# Side-chain choices in a minibinder for a Sel1 repeat protein

Let's begin with the surface to be covered. Our target, a Sel1 repeat family protein from Bradyrhizobium, presents a long face built mostly of helices. Near its N terminus lies a patch of aromatic and small side chains, toward its C terminus lies an aliphatic patch, and between them runs a stretch rich in charges. A 93-residue minibinder reaches across all three.

Here is the target sequence: MFSDALGFDVATARYLLKQGEEGEGVAYLQEFIAKGSVMAMIDMAEHLDDKGDQSASLTLMGRAEASVTDDDFESRLYLAGALRRGLGAGTARERYFRSFRLKERVAEAGHLATIREMIVNYSHGLNGAPKDSERAIYWLRKAAALGDEKAKQILREEGLS

And here is the starting binder: SFKEKLEAFGGFSNAKQLLKALSEEERKKLLEYLRKMKEFFERFVAARGGDEEERAEAREEFEKAEAELREEFEGQINFEILRDLLEGVFDMD

This is the structural model for those sequences.
């Protein structure tokens, strides 16, 4: 489930940057950017923003947003997080809406962990979701249909099966 | 209550939300996995420029620990959450 580009390689680059090995960390990110890694683009954009190069950061975020594919759930979720942290073009409100939309589309595609997040978000009106019990139940039913045993149990206990 | 059942369902948007929802026992187990993964990271980096067999082993061990962590927490930990958790562990040292 954890992609090579998402997991180990991106984490290695971040480790190097955190250890103060900027040259090596940046070179590692550039290698994976050249291979089309959306997460490496996002991490480089964050690094550029931290250094004050907002223009280069925005350019690379734009590339990341354009490059992510529909079936790359982890990169879409990583992008959604970056938008919330303030990376990317647009107003804060526009980025927040794009972030929410990215996550909801991942859930619609059947990504179980994101469906679980939607259940909680709609139950409490969190992370861009309105508080909406009917939507929470909709996502609960989708989780159950995908085999989530806790969701099945809650539906049975509440008479919503 | 129904609302409480949904709240406890364990769908998390970030590491802070996750940590807040875990019991002390669950947090200890999570930290144990993260320290293991950090160790394998350090082995991988230490072997750069030389021992390809050690690098491959360290990577494999990291990925195994990650898979076990994801299974233990029923897939509630995506990479963004894992990223934040690992950075927290790196800051401990």
């Amino acid at each position: 489930m954890f992609s090579d580009a998402l997991g180990f390689d991106v984490a290695t680059a971040r480790y190097l940057l955190k250890q103060g090995e900027e040259g090596e960390g940046v070179a590692y990110l550039q290698e994976f950017i050249a291979k089309g890694s959306v997460m490496a683009m996002i991490d480089m954009a964050e690094h550029l923003d931290d250094k004050g190069d907002q223009s280069a950061s925005l350019t690379l975020m734009g590339r990341a947003e354009a490059s992510v594919t529909d079936d790359d759930f982890e990169s879409r979720l990583y992008l959604a997080g970056a938008l919330r942290r303030g990376l990317g073009a647009g107003t804060a409100r526009e980025r927040y809406f794009r972030s929410f939309r990215l996550k909801e589309r991942v859930a619609e595609a059947g990504h179980l962990a994101t469906i679980r997040e939607m259940i909680v978000n709609y139950s409490h009106g969190l992370n861009g979701a309105p508080k909406d019990s009917e939507r929470a139940i909709y996502w609960l039913r989708k989780a159950a249909a995908l085999g989530d045993e806790k969701a099945k149990q809650i539906l049975r206990e509440e008479g919503l099966s | 209550s129904f609302k409480e059942k949904l709240e406890a369902f364990g769908g998390f948007s970030n590491a802070k939300q996750l940590l807040k929802a875990l019991s002390e026992e669950e947090r200890k187990k999570l930290l144990e996995y993260l320290r293991k993964m950090k160790e394998f990271f350090e082995r991988f980096v230490a072997a750069r420029g030389g021992d390809e067999e050690e690098r491959a082993e360290a990577r494999e061990e990291f990925e195994k620990a990650e898979a076990e962590l994801r299974e233990e927490f029923e897939g509630q930990i995506n990479f963004e959450i894992l990223r934040d958790l690992l950075e927290g562990v790196f800051d401990m040292d």

Every structure and binding outcome here is predicted by computation, and none is measured. Each step makes one substitution in the parent sequence, meaning the best design so far, and is compared with that parent.

## Step 1: D91L

We start in binder helix 5 with D91L, which ranks about level with the parent sequence. Asp91 forms a salt bridge with target Lys18, whereas leucine finds no steady partner. The bridge therefore seems dispensable, though removing it brings no advantage, and Asp91 stays.

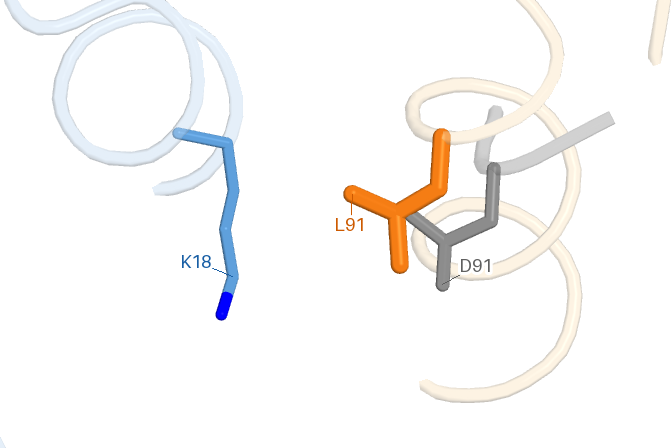
D91L beside target Lys18, with the old side chain in gray, the new one in orange and the target residue in blue. Here and below, any dashes link polar atoms that lie close in one sampled model; the text counts only contacts that most of the models share.

## Step 2: R70F

R70F, in helix 4, leaves the ranking essentially unchanged. Arg70 pairs with target Glu74, and the uncharged ring that replaces it makes no lasting target contact. Other polar contacts shift, with binder Glu80 trading target Arg85 for Lys103. Gains and losses may cancel, and we keep Arg70.

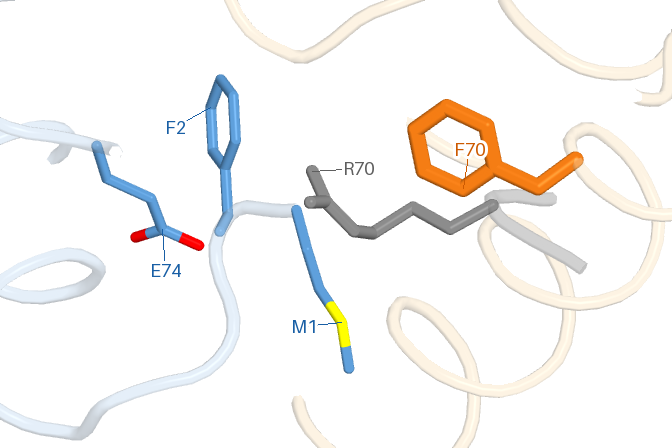
R70F with target Met1, Phe2 and Glu74.

## Step 3: G11Q

With G11Q, in the loop after helix 1, the design ranks much as before. Gly11 only grazes target Arg116, Glu117 and Val120. Glutamine rests against the first two and forms a backbone-to-backbone hydrogen bond with Arg116. Elsewhere, some contacts appear while salt bridges to target Asp9 and Glu74 disappear. More local contact does not guarantee a better design, and glycine remains.

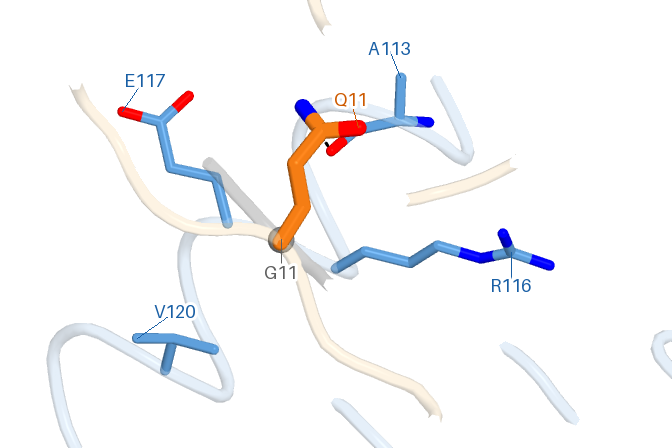
G11Q near target Ala113, Arg116, Glu117 and Val120.

## Step 4: R59L

Next is R59L in helix 4, and it roughly ties with the parent sequence. Arg59 lies against target Phe8 and makes a salt bridge to target Asp9. Leucine preserves the packing and gives up the charge pair, suggesting that this bridge contributes little. We continue with Arg59.

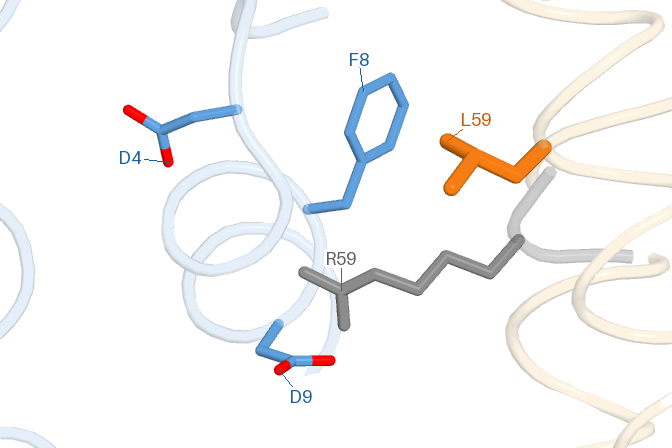
R59L alongside target Asp4, Phe8 and Asp9.

## Step 5: G11M

Back in the loop, G11M ranks neither higher nor lower. Methionine settles against target Arg116 and Glu117, which glycine hardly reaches, but binder Ser13 loses its hydrogen bonds to target Glu117 and Asn127. Neither the polar nor the nonpolar side chain tried here helps, so the starting design is still our parent sequence.

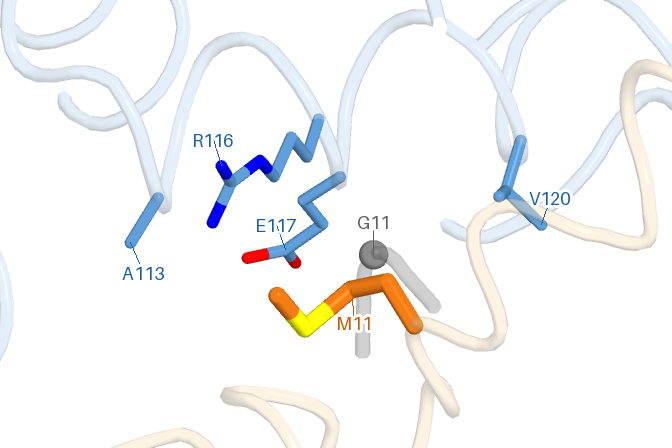
G11M with target Ala113, Arg116, Glu117 and Val120.

## Step 6: F62Y

F62Y, in helix 4, ranks higher than the parent sequence. Both rings sit against target Phe8, so the aromatic contact survives, and binder Phe44 gains a contact with target Tyr28. The added hydroxyl might suit a partly exposed position, but it shows no hydrogen bond to the target, and the local contacts do not explain the gain. Tyr62 is carried forward.

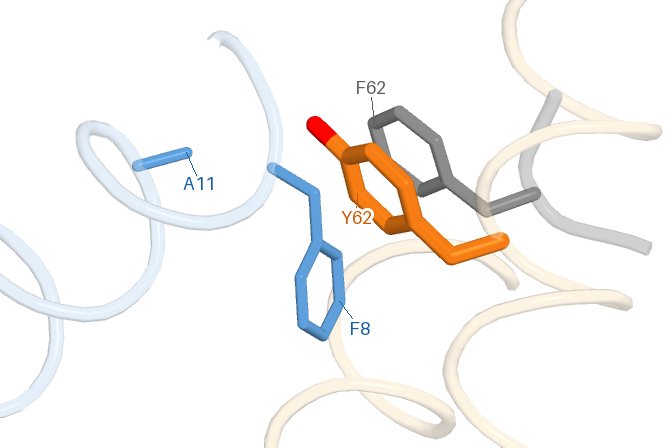
F62Y next to target Phe8 and Ala11.

## Step 7: F2L

Turning to helix 1, we find that F2L makes no real difference to the ranking. Binder Phe2 spans target Ile137, Leu140, Ile154, Glu158 and Leu160. The smaller leucine lets go of Leu140 and Ile154 but holds the rest, which is apparently enough on this largely hydrophobic patch. The parent sequence retains Phe2.

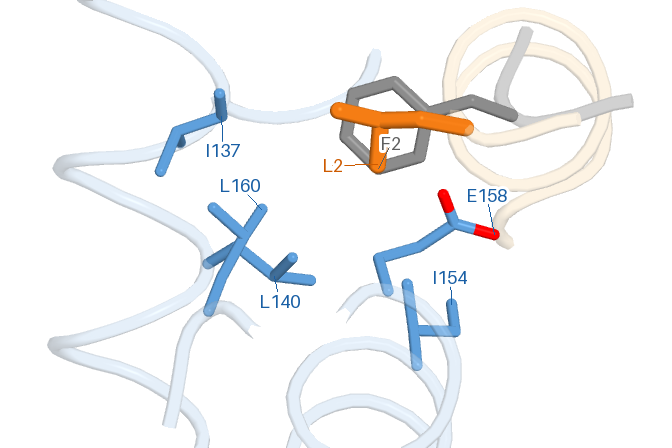
F2L among target Ile137, Leu140, Ile154, Glu158 and Leu160.

## Step 8: F9L

Further along helix 1, F9L moves the design higher in the ranking. Phe9 touches target Arg116, Ile119, Leu140, Asp148, Lys150, Ala151 and Ile154, and leucine keeps only Ile119, Lys150, Ala151 and Ile154.

Why might less contact be better? Perhaps a compact side chain lets the helix seat more comfortably. In keeping with that idea, binder Glu7 gains a hydrogen bond to target His124, and binder Ser13 a backbone hydrogen bond to target Lys103, although some other contacts go. Leu9 joins the parent sequence.

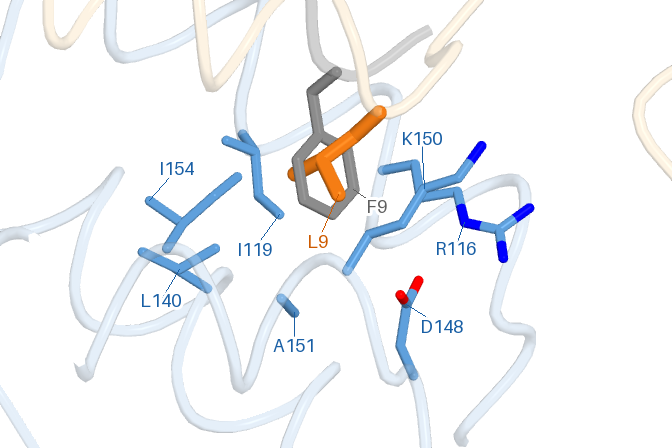
F9L with target residues including Arg116, Ile119, Lys150, Ala151 and Ile154.

## Step 9: E42K

E42K reverses a charge in helix 3, and the ranking holds steady. Glutamate and lysine both lean on target Tyr15. That contact probably uses the hydrocarbon portion of each side chain, leaving the charge with little influence. Glu42 stays.

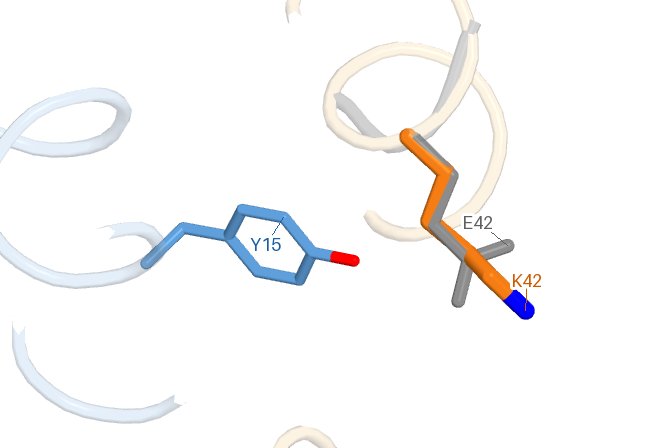
E42K beside target Tyr15.

## Step 10: L9I

L9I ranks on a par with the parent sequence. Like leucine, isoleucine at this helix 1 position meets target Ile119, Lys150 and Ala151, but it exchanges Ile154 for Arg116. The two isomers differ in branching, so the site seems to care more about size and aliphatic character than exact shape. We keep Leu9.

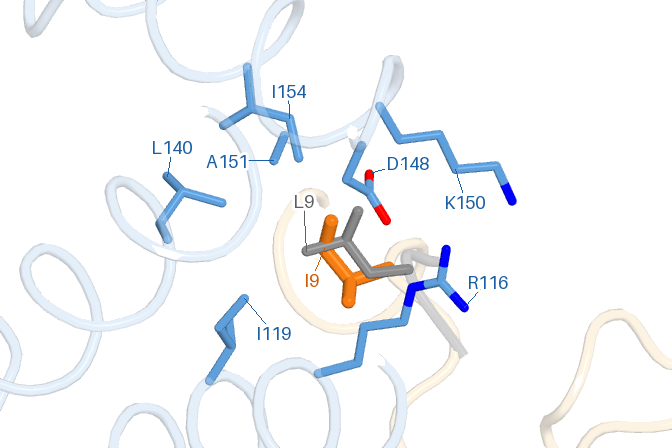
L9I amid target residues including Arg116, Ile119, Lys150, Ala151 and Ile154.

## Step 11: F79V

In helix 5, F79V gives a design that ranks higher. Phe79 contacts target Gly7, Met39 and Glu74, with a backbone hydrogen bond to the last. Valine loses that bond and Gly7, keeps Met39 and Glu74, and adds target Leu77 and Tyr78.

A short, branched side chain may fit more closely against this target helix. Next door, binder Glu80 switches its salt bridge from target Arg85 to Lys103, so the benefit could extend beyond one position. Val79 goes forward.

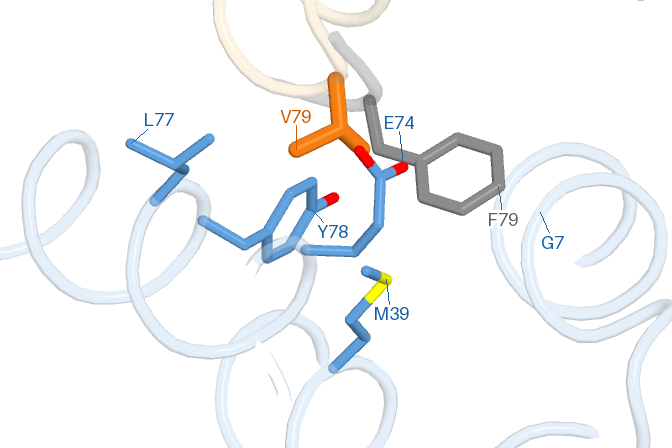
F79V with target Gly7, Met39, Glu74, Leu77 and Tyr78.

## Step 12: E80I

One residue along, E80I leaves the rank about where it is. Glu80 lies over target Gly81 and pairs with target Lys103. Isoleucine still covers Gly81 and reaches target Leu77, but cannot form the salt bridge. Nonpolar packing may make up for the lost charge pair, and Glu80 remains.

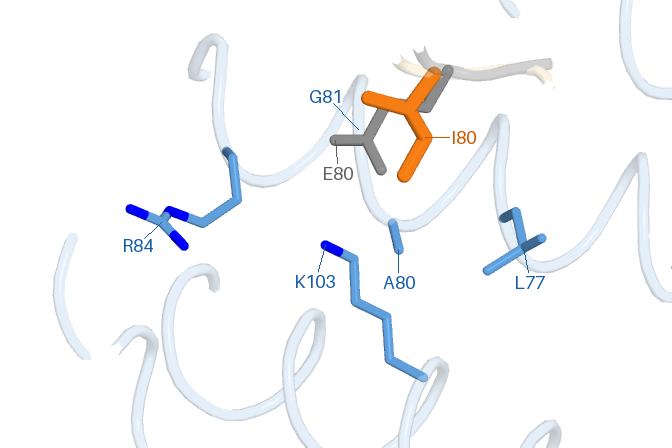
E80I near target Leu77, Ala80, Gly81, Arg84 and Lys103.

## Step 13: F41I

Now take F41I in helix 3, which ranks higher than its parent. Both side chains touch target Phe8, Ala11, Thr12 and Tyr15, while elsewhere binder Phe90 loses contact with target Arg14. The contacts alone do not account for the improvement. Possibly isoleucine fits more easily over the small residues between the target's two rings. We carry Ile41 forward.

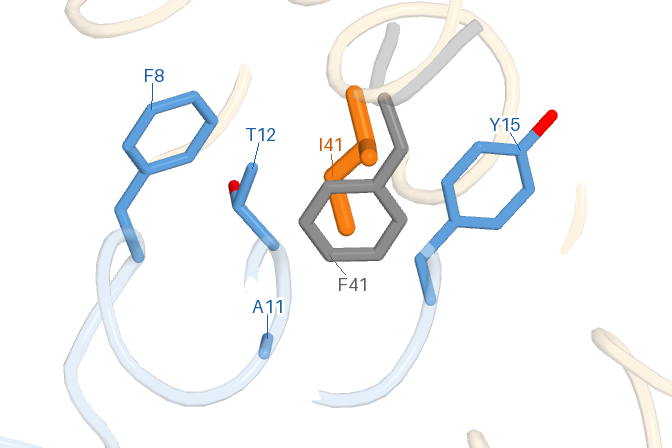
F41I against target Phe8, Ala11, Thr12 and Tyr15.

## Step 14: R83V

R83V, in helix 5, comes out about even with the parent sequence. Arg83 has mixed surroundings: it forms a salt bridge with target Glu46 but sits close to the positive charges of target Arg14 and Arg85. Valine keeps the packing against target Arg14 and Tyr78 while removing attraction and repulsion together, which may balance out. Arg83 is retained.

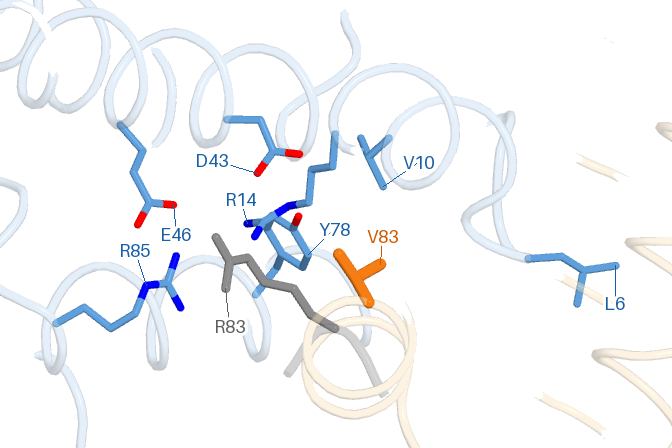
R83V with target residues including Arg14, Glu46, Tyr78 and Arg85.

## Step 15: F2L

Applied to the current parent sequence, F2L again ranks about the same. This time leucine holds only target Glu158, losing the phenylalanine's contacts with target Ile137, Leu140, Ile154 and Leu160. Far away, binder Arg83 gains a hydrogen bond to target Tyr78. The tip of helix 1 may matter less than its broad packing suggests, and Phe2 stays.

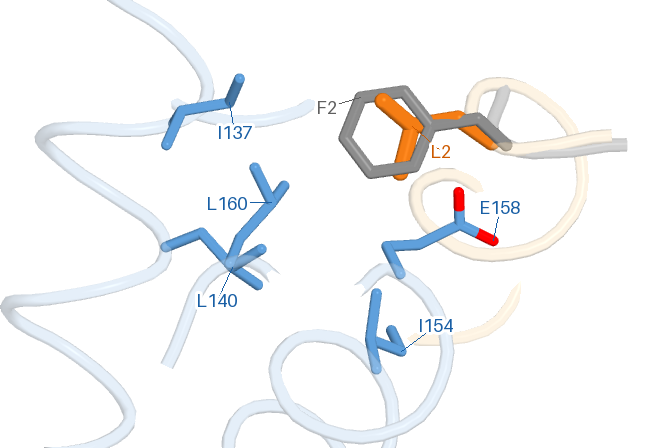
F2L shown with target Ile137, Leu140, Ile154, Glu158 and Leu160.

## What this target wants from a binder

The best design in the series carries F9L/F41I/F62Y/F79V. It ranks far higher than the start, and its interface is predicted with confidence.

Here is its sequence: SFKEKLEALGGFSNAKQLLKALSEEERKKLLEYLRKMKEFIERFVAARGGDEEERAEAREEYEKAEAELREEFEGQINVEILRDLLEGVFDMD

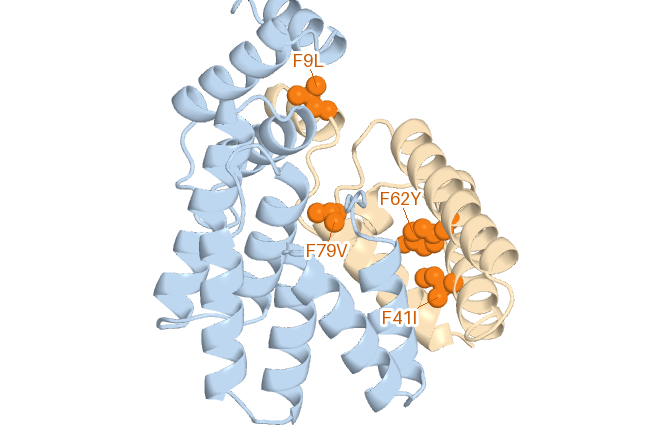
The whole final complex, with the target in pale blue, the binder in pale orange and the side chains of F9L/F41I/F62Y/F79V as orange spheres.

The predictions favor compact aliphatic side chains at three separate binder positions. Leucine or isoleucine at 9 suits the patch around target Ile119 and Ala151. Isoleucine at 41 suits target Phe8, Ala11, Thr12 and Tyr15, and valine at 79 suits target Leu77 and Tyr78. At binder position 62, beside target Phe8, tyrosine is favored over phenylalanine.

Around these, the modelled interface includes packing from binder Leu6, Phe44, Val45 and Phe90, hydrogen bonds from Glu7 and Ser13, and salt bridges from Lys5, Arg48 and Glu87, though no step tests them. The predictions tolerate leucine at binder position 2, either charge at 42, and the loss of a single salt bridge at 59, 70, 80, 83 or 91.

What they advise against is phenylalanine at 9, 41 and 79, and they give no reward for the longer side chains tried at 11 or the charged-to-hydrophobic swaps. For predicted binding to this surface, the fit of a hydrophobic side chain appears to matter more than its bulk.